# Tuning a nanobody against a head-tail connector protein

The starting design is a nanobody (VHH) whose three binding loops, the CDRs, lie against a mostly helical face of the head-tail connector protein from Secundilactobacillus kimchicus. The target sequence may represent just one domain. All structures and binding outcomes here come from computation, not experiment.

Target sequence: MSETSLDDLKVSLRIDGTNSDDMLTRFIETAESFIKNAINSTDDVSDFVAQDKVKPLFETAVIALASVYYEYRSAVSPYSANVVNLSVNAIIGQLRGLYDTYSERGGFCEKS

Starting nanobody: QVQLVESGGGLVQAGGSLRLSCAASGRISDTDLIAWFRQAPGKEREFVAAVLGDDFTEYADSVKGRFTISRDNAKNTVFLQMNSLKPEDTAVYYCAALVPPLRGGLVEVEDYWGQGTQVTVSS

The predicted pose of the binder on its target:
């Protein structure tokens, strides 16, 4: 789990302090597992999502999905959930396209 | 699809205990958030407790130390053990599941709710 993802999620949710860190970390880990499986259901995509050109896009989807877990406690409206579904699915489509290129070449061109 | 059925509600004296059960008829995965909510007459529904996976639990401040949520993965069932009950715990208790399943490779976040079970705590 990325330390940046936790900080970004906290900013997105307007959370101060560290009281929620364990909970938010668990939500991030769960969301990461979902997004990785959505990219490819059989491959280990951990190296792919760690790539510099991929990581920000991956983390954006993770943060959006993790936010749903957090806001569930406050009975977040169905409208908010629908917006998250649309944006996350658009990002998954982009990640799949990038992964097809990545897996075909055995990596990205900047690899040495 | 997931159907949730609560049971174990009833009438109990203050200081007593009840154990609520939430039986799921569909598959519940480690990524589903299972929660208990409650609603007293004339009040908004409020969060009580949640479990995610095998080991993460969270409680509302008003029930910490008195209520325990647990999950039996083998029976696809979630429990709420309620001890030291108070009259203000009187409410309809709902089991809910937040299910962010992948459907055909897409995220479709959905929630499912049971019909509720009445808990009445007499003074």

Numbering runs sequentially along each chain rather than following an antibody scheme. CDR1 rests on target Phe34, Tyr69 and Tyr72, while CDR2 forms salt bridges with target Arg26 and Arg73. CDR3 shares those aromatic rings and makes backbone hydrogen bonds to target Asn85, Asn89 and Arg96.

Each variant changes one nanobody residue in the best design so far, initially the starting design, and is compared with it.

## 1. Position 33

The first variant has phenylalanine in place of Leu33, a CDR1 residue that packs against target Tyr69 and Tyr72. Predicted affinity decreases. No reliable pose emerges, so new contacts cannot be read, but a rigid ring may be too bulky beside the tyrosines.

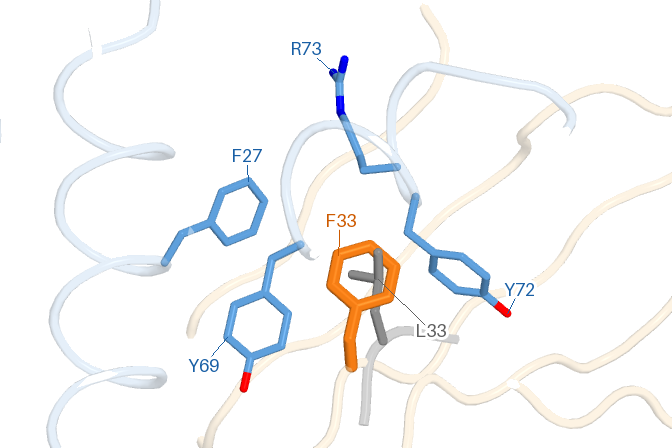
Phenylalanine (orange) in place of Leu33 (gray), with target Phe27, Tyr69, Tyr72 and Arg73 (blue). Here and below, any dashes link polar atoms that lie close in one sampled model; a bond that most other predictions lack is treated as absent in the text.

## 2. Position 102

In CDR3, Leu102 lies against target Phe34 and Ala38. With threonine in its place, the nanobody is predicted to bind more weakly. Its placement becomes uncertain; a shorter, more polar side chain probably covers this hydrophobic patch poorly.

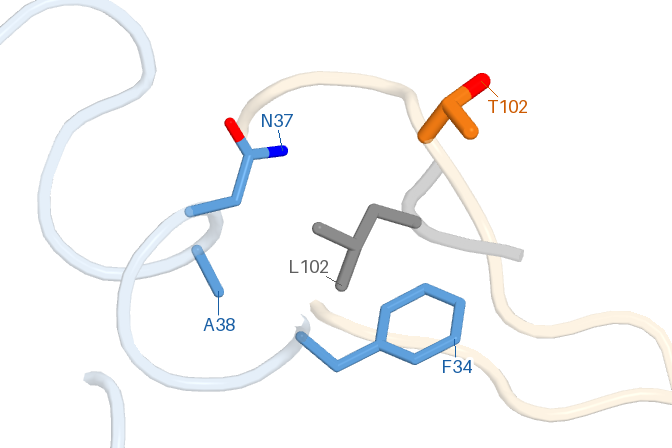
Threonine in place of Leu102, with target Phe34, Asn37 and Ala38.

## 3. Position 33

Next comes valine in place of Leu33, the residue against target Tyr69 and Tyr72. This is predicted to impair binding, again without a dependable pose. Since larger and smaller hydrophobic residues both do worse, leucine's particular length and shape seem to matter.

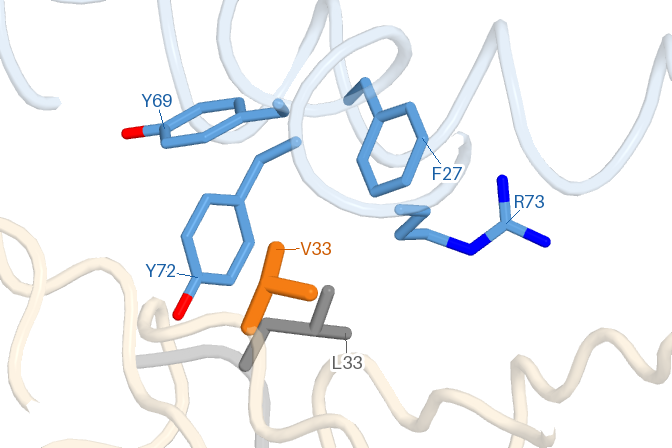
Valine in place of Leu33, with target Phe27, Tyr69, Tyr72 and Arg73.

## 4. Position 52

Leu52 in CDR2 touches target Phe27 and makes a backbone hydrogen bond to target Arg26. Proline in its place is inferior by the score. The complex is not modelled convincingly. Proline restricts the backbone and lacks an amide hydrogen, so it could distort the loop.

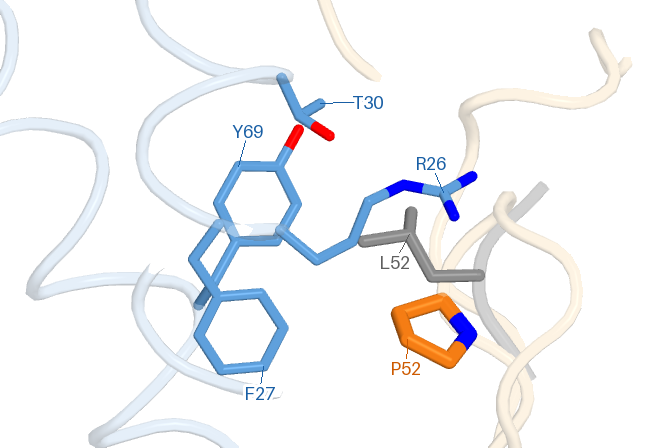
Proline in place of Leu52, laid onto the earlier design's pose, with target Arg26, Phe27, Thr30 and Tyr69.

## 5. Position 53

This variant puts valine in place of Gly53, a CDR2 residue that only grazes target Arg26. Predicted affinity decreases, and no clear binding pose remains. The loop may need a backbone conformation that glycine adopts easily, or there may be no room for a branched side chain.

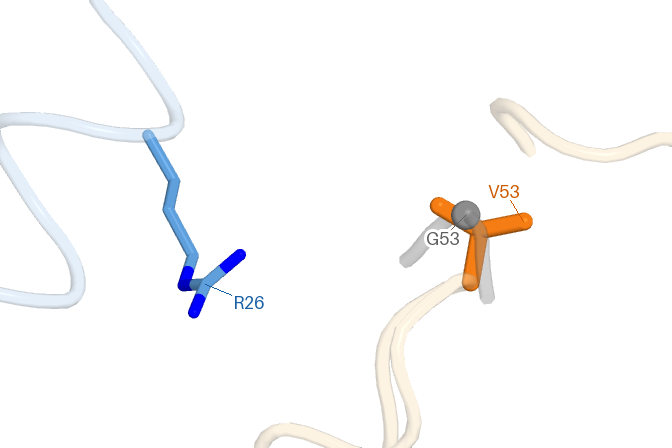
Valine in place of Gly53, with target Arg26.

## 6. Position 105

Gly105 in CDR3 hydrogen-bonds through its backbone to target Arg96. Tryptophan in its place leaves predicted affinity about the same, and glycine stays. The tryptophan finds no consistent partner on the target, suggesting that the hydrogen bond is dispensable and the extra bulk goes unused.

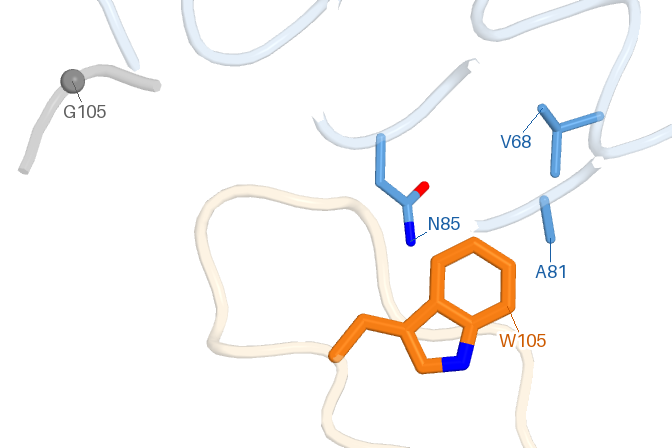
Tryptophan in place of Gly105, with the old binder laid onto the new pose and target Val68, Ala81 and Asn85 drawn.

## 7. Position 100

Here CDR3 takes isoleucine in place of Pro100, which rests on target Phe34. The variant is predicted to bind more tightly and becomes the best design so far.

Isoleucine keeps that contact and also reaches target Leu65 and Tyr69. Elsewhere, nanobody Leu52 picks up target Tyr69, while nanobody Val107 loses target Val88. The likely benefit is that isoleucine fills a hydrophobic space that proline's compact ring cannot reach.

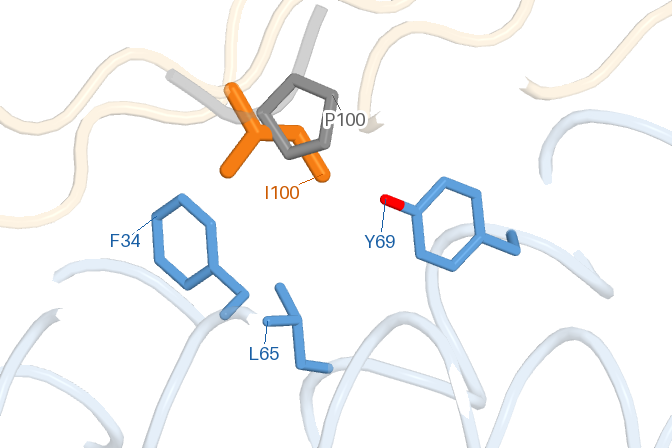
Isoleucine in place of Pro100, with target Phe34, Leu65 and Tyr69.

## 8. Position 55

Asp55 in CDR2 forms a salt bridge with target Arg26. Glutamate in its place is predicted to impair binding.

The charge is unchanged, yet glutamate holds no lasting contact with the target. Nanobody Leu102 and Val107 gain packing on target Asn37 and Ile92, respectively, apparently without compensating. The extra methylene probably puts the carboxylate out of position.

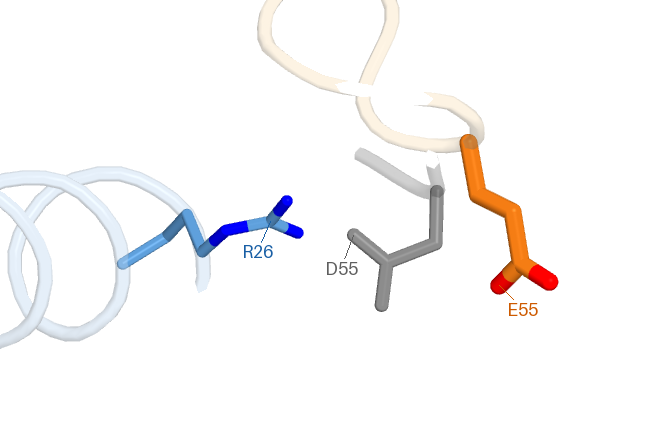
Glutamate in place of Asp55, with target Arg26.

## 9. Position 106

With asparagine in place of Leu106, a CDR3 residue lying against target Asn89, predicted affinity is essentially unchanged. Leucine is retained.

Asparagine packs on the same residue, and nanobody Glu58 and Val107 add packing on target Arg73 and Ile92, respectively. Against a polar partner, leucine's hydrophobicity seems to offer little advantage.

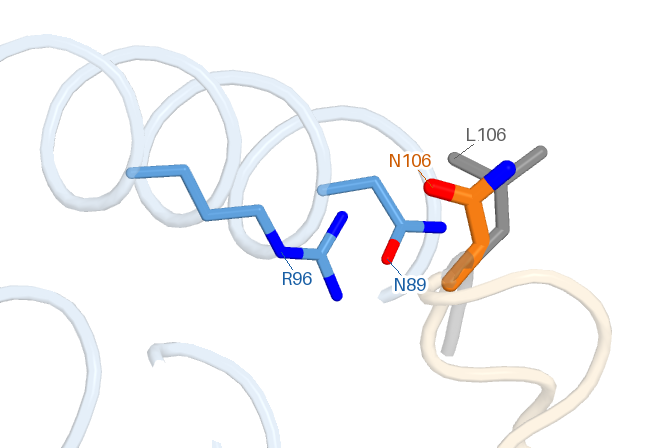
Asparagine in place of Leu106, with target Asn89 and Arg96.

## 10. Position 31

Thr31 in CDR1 packs on target Thr30 and Phe34, and its backbone hydrogen-bonds to target Tyr69. Leucine in its place is inferior by the score.

The hydrogen bond and the Phe34 contact survive, but the Thr30 contact goes, and nanobody Leu52 loses target Tyr69. The larger hydrophobic side chain may disturb neighboring packing.

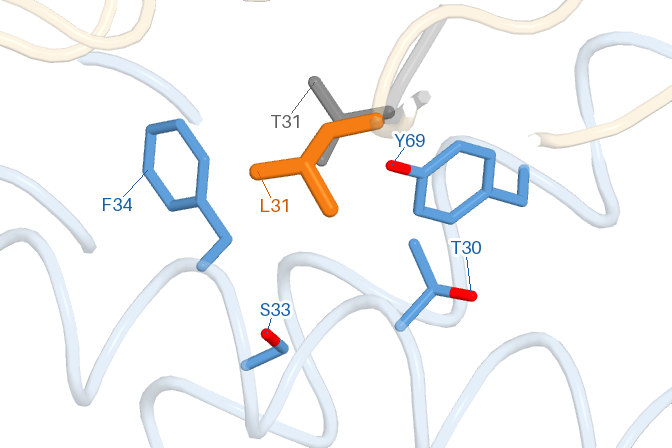
Leucine in place of Thr31, with target Thr30, Ser33, Phe34 and Tyr69.

## 11. Position 107

The change is isoleucine in place of Val107, which in CDR3 now touches target Phe34 and makes a backbone hydrogen bond to target Asn89. The variant is predicted to bind about as tightly, so valine stays.

Isoleucine keeps both interactions and adds target Val88, while nanobody Gly105 loses its bond to target Arg96. Either branched side chain appears adequate.

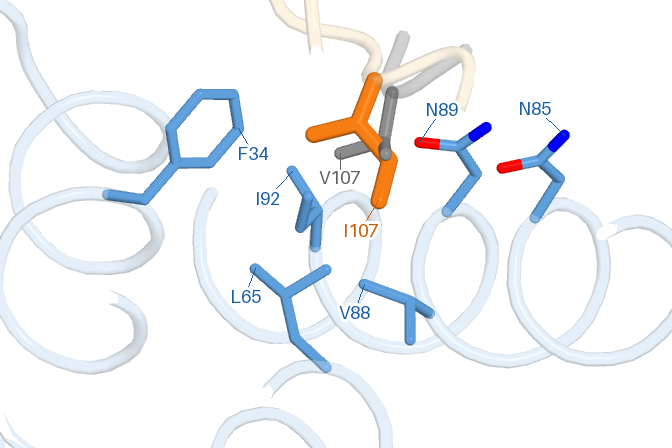
Isoleucine in place of Val107, with target Phe34, Leu65, Asn85, Val88, Asn89 and Ile92.

## 12. Position 58

Glu58 in CDR2 pairs with target Arg73 through a salt bridge. With aspartate in its place, predicted affinity increases, and this change is carried forward alongside Ile100.

Aspartate preserves the salt bridge while also packing against and hydrogen-bonding to target Tyr72. Nanobody Val107 regains target Val88. The shorter side chain plausibly holds the carboxylate where it can serve both the arginine and the tyrosine.

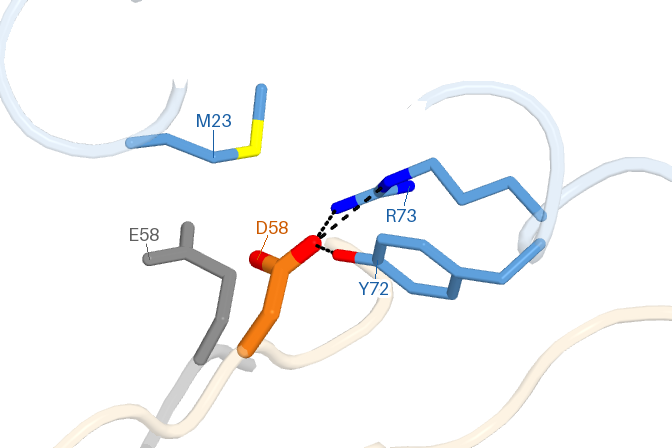
Aspartate in place of Glu58, with target Met23, Tyr72 and Arg73.

## 13. Position 31

This variant has asparagine in place of Thr31, which contacts target Thr30, Phe34 and Tyr69. It is comparable by the score, and threonine remains.

Like leucine, asparagine keeps the Phe34 packing and the backbone bond to Tyr69 but loses Thr30. That loss alone is therefore unlikely to explain leucine's result; a smallish polar residue may simply fit better.

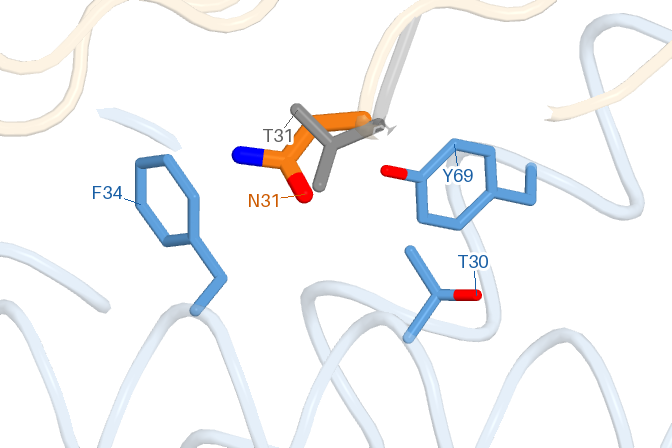
Asparagine in place of Thr31, with target Thr30, Phe34 and Tyr69.

## 14. Position 100

Proline returns in place of Ile100, which packs on target Phe34, Leu65 and Tyr69. The nanobody is predicted to bind more weakly, so isoleucine stays.

Proline reaches only Phe34, and nanobody Leu52 loses its backbone bond to target Arg26. This supports the idea that isoleucine's wider hydrophobic reach still matters with Asp58 present.

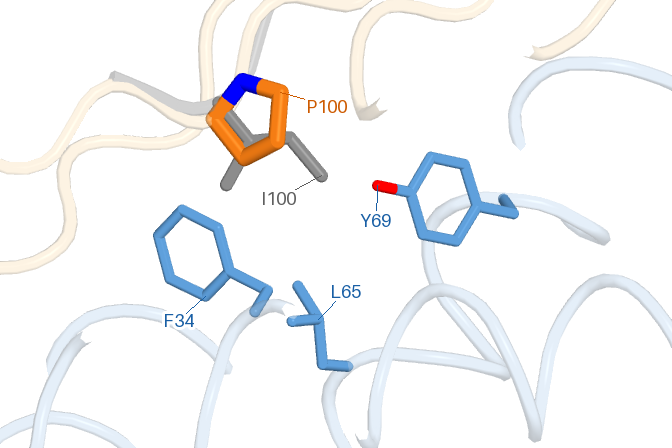
Proline in place of Ile100, with target Phe34, Leu65 and Tyr69.

## 15. Position 108

Glu108 in CDR3 just brushes target Asn85. Glutamine in its place has no appreciable effect on predicted affinity and is not kept. The contact remains marginal, so the charge probably contributes little.

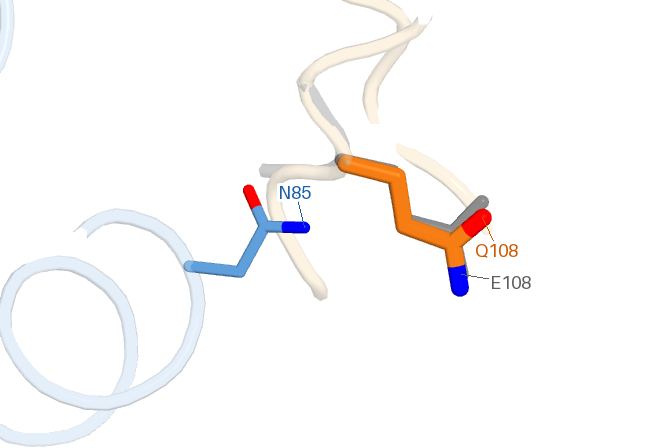
Glutamine in place of Glu108, with target Asn85.

## 16. Position 101

CDR3 receives glycine in place of Pro101, which scarcely touches target Phe34. The change is predicted to improve binding and is kept.

Glycine's contact is equally faint, so the contacts do not explain the result. One possibility is that a freer backbone helps the flanking Ile100 and Leu102 settle.

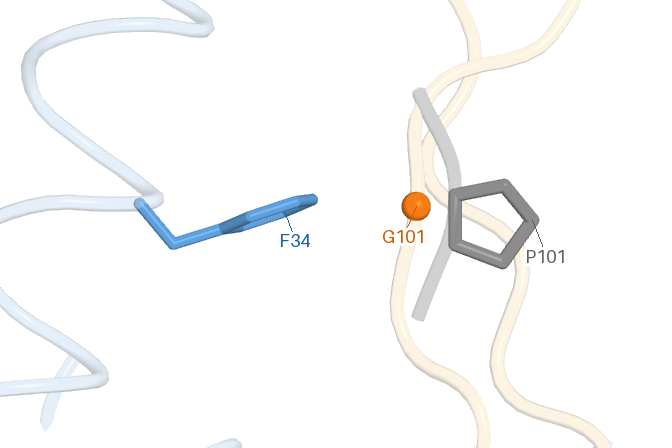
Glycine in place of Pro101, with target Phe34.

## The final design

The best design overall has aspartate in place of Glu58, isoleucine in place of Pro100 and glycine in place of Pro101. It is predicted to bind far more tightly than the start, with moderate confidence in the modelled interface.

Final nanobody: QVQLVESGGGLVQAGGSLRLSCAASGRISDTDLIAWFRQAPGKEREFVAAVLGDDFTDYADSVKGRFTISRDNAKNTVFLQMNSLKPEDTAVYYCAALVIGLRGGLVEVEDYWGQGTQVTVSS

In this model, nanobody Asp58 retains its salt bridge, though its contacts with target Tyr72 do not persist. The nanobody's framework also takes part, with Phe37 on target Tyr72 and Ala75, and Phe47 on target Arg73.

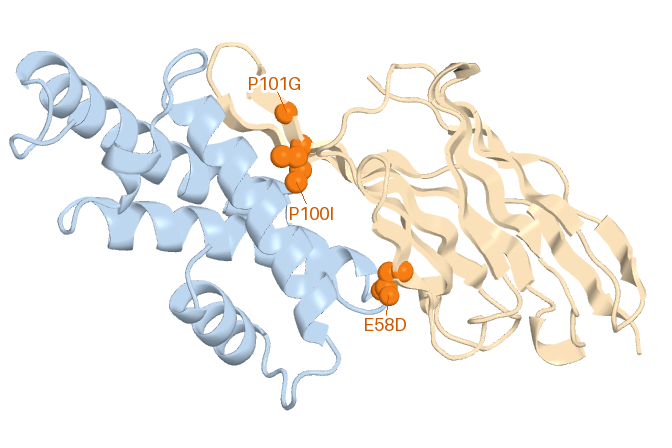
The final complex, with the target pale blue, the nanobody pale orange and side chains that differ from the start as orange spheres.

## What this target wants

The predictions favor well-fitted aliphatic side chains on the target's hydrophobic face: Leu33 against target Tyr69 and Tyr72, Ile100 against target Phe34, Leu65 and Tyr69, and Leu102 against target Phe34 and Ala38. They also favor short acidic residues, with Asp55 facing target Arg26 and Asp58 facing target Arg73.

On the nanobody, they prefer leucine at 52, glycine at 53 and 101, and threonine or asparagine at 31. Positions 105 to 108 tolerate the changes tried, without predicted gain.

The modelled outcomes argue against proline at 52, 100 or 101, phenylalanine or valine at 33, valine at 53, leucine at 31, threonine at 102, and glutamate at either salt bridge.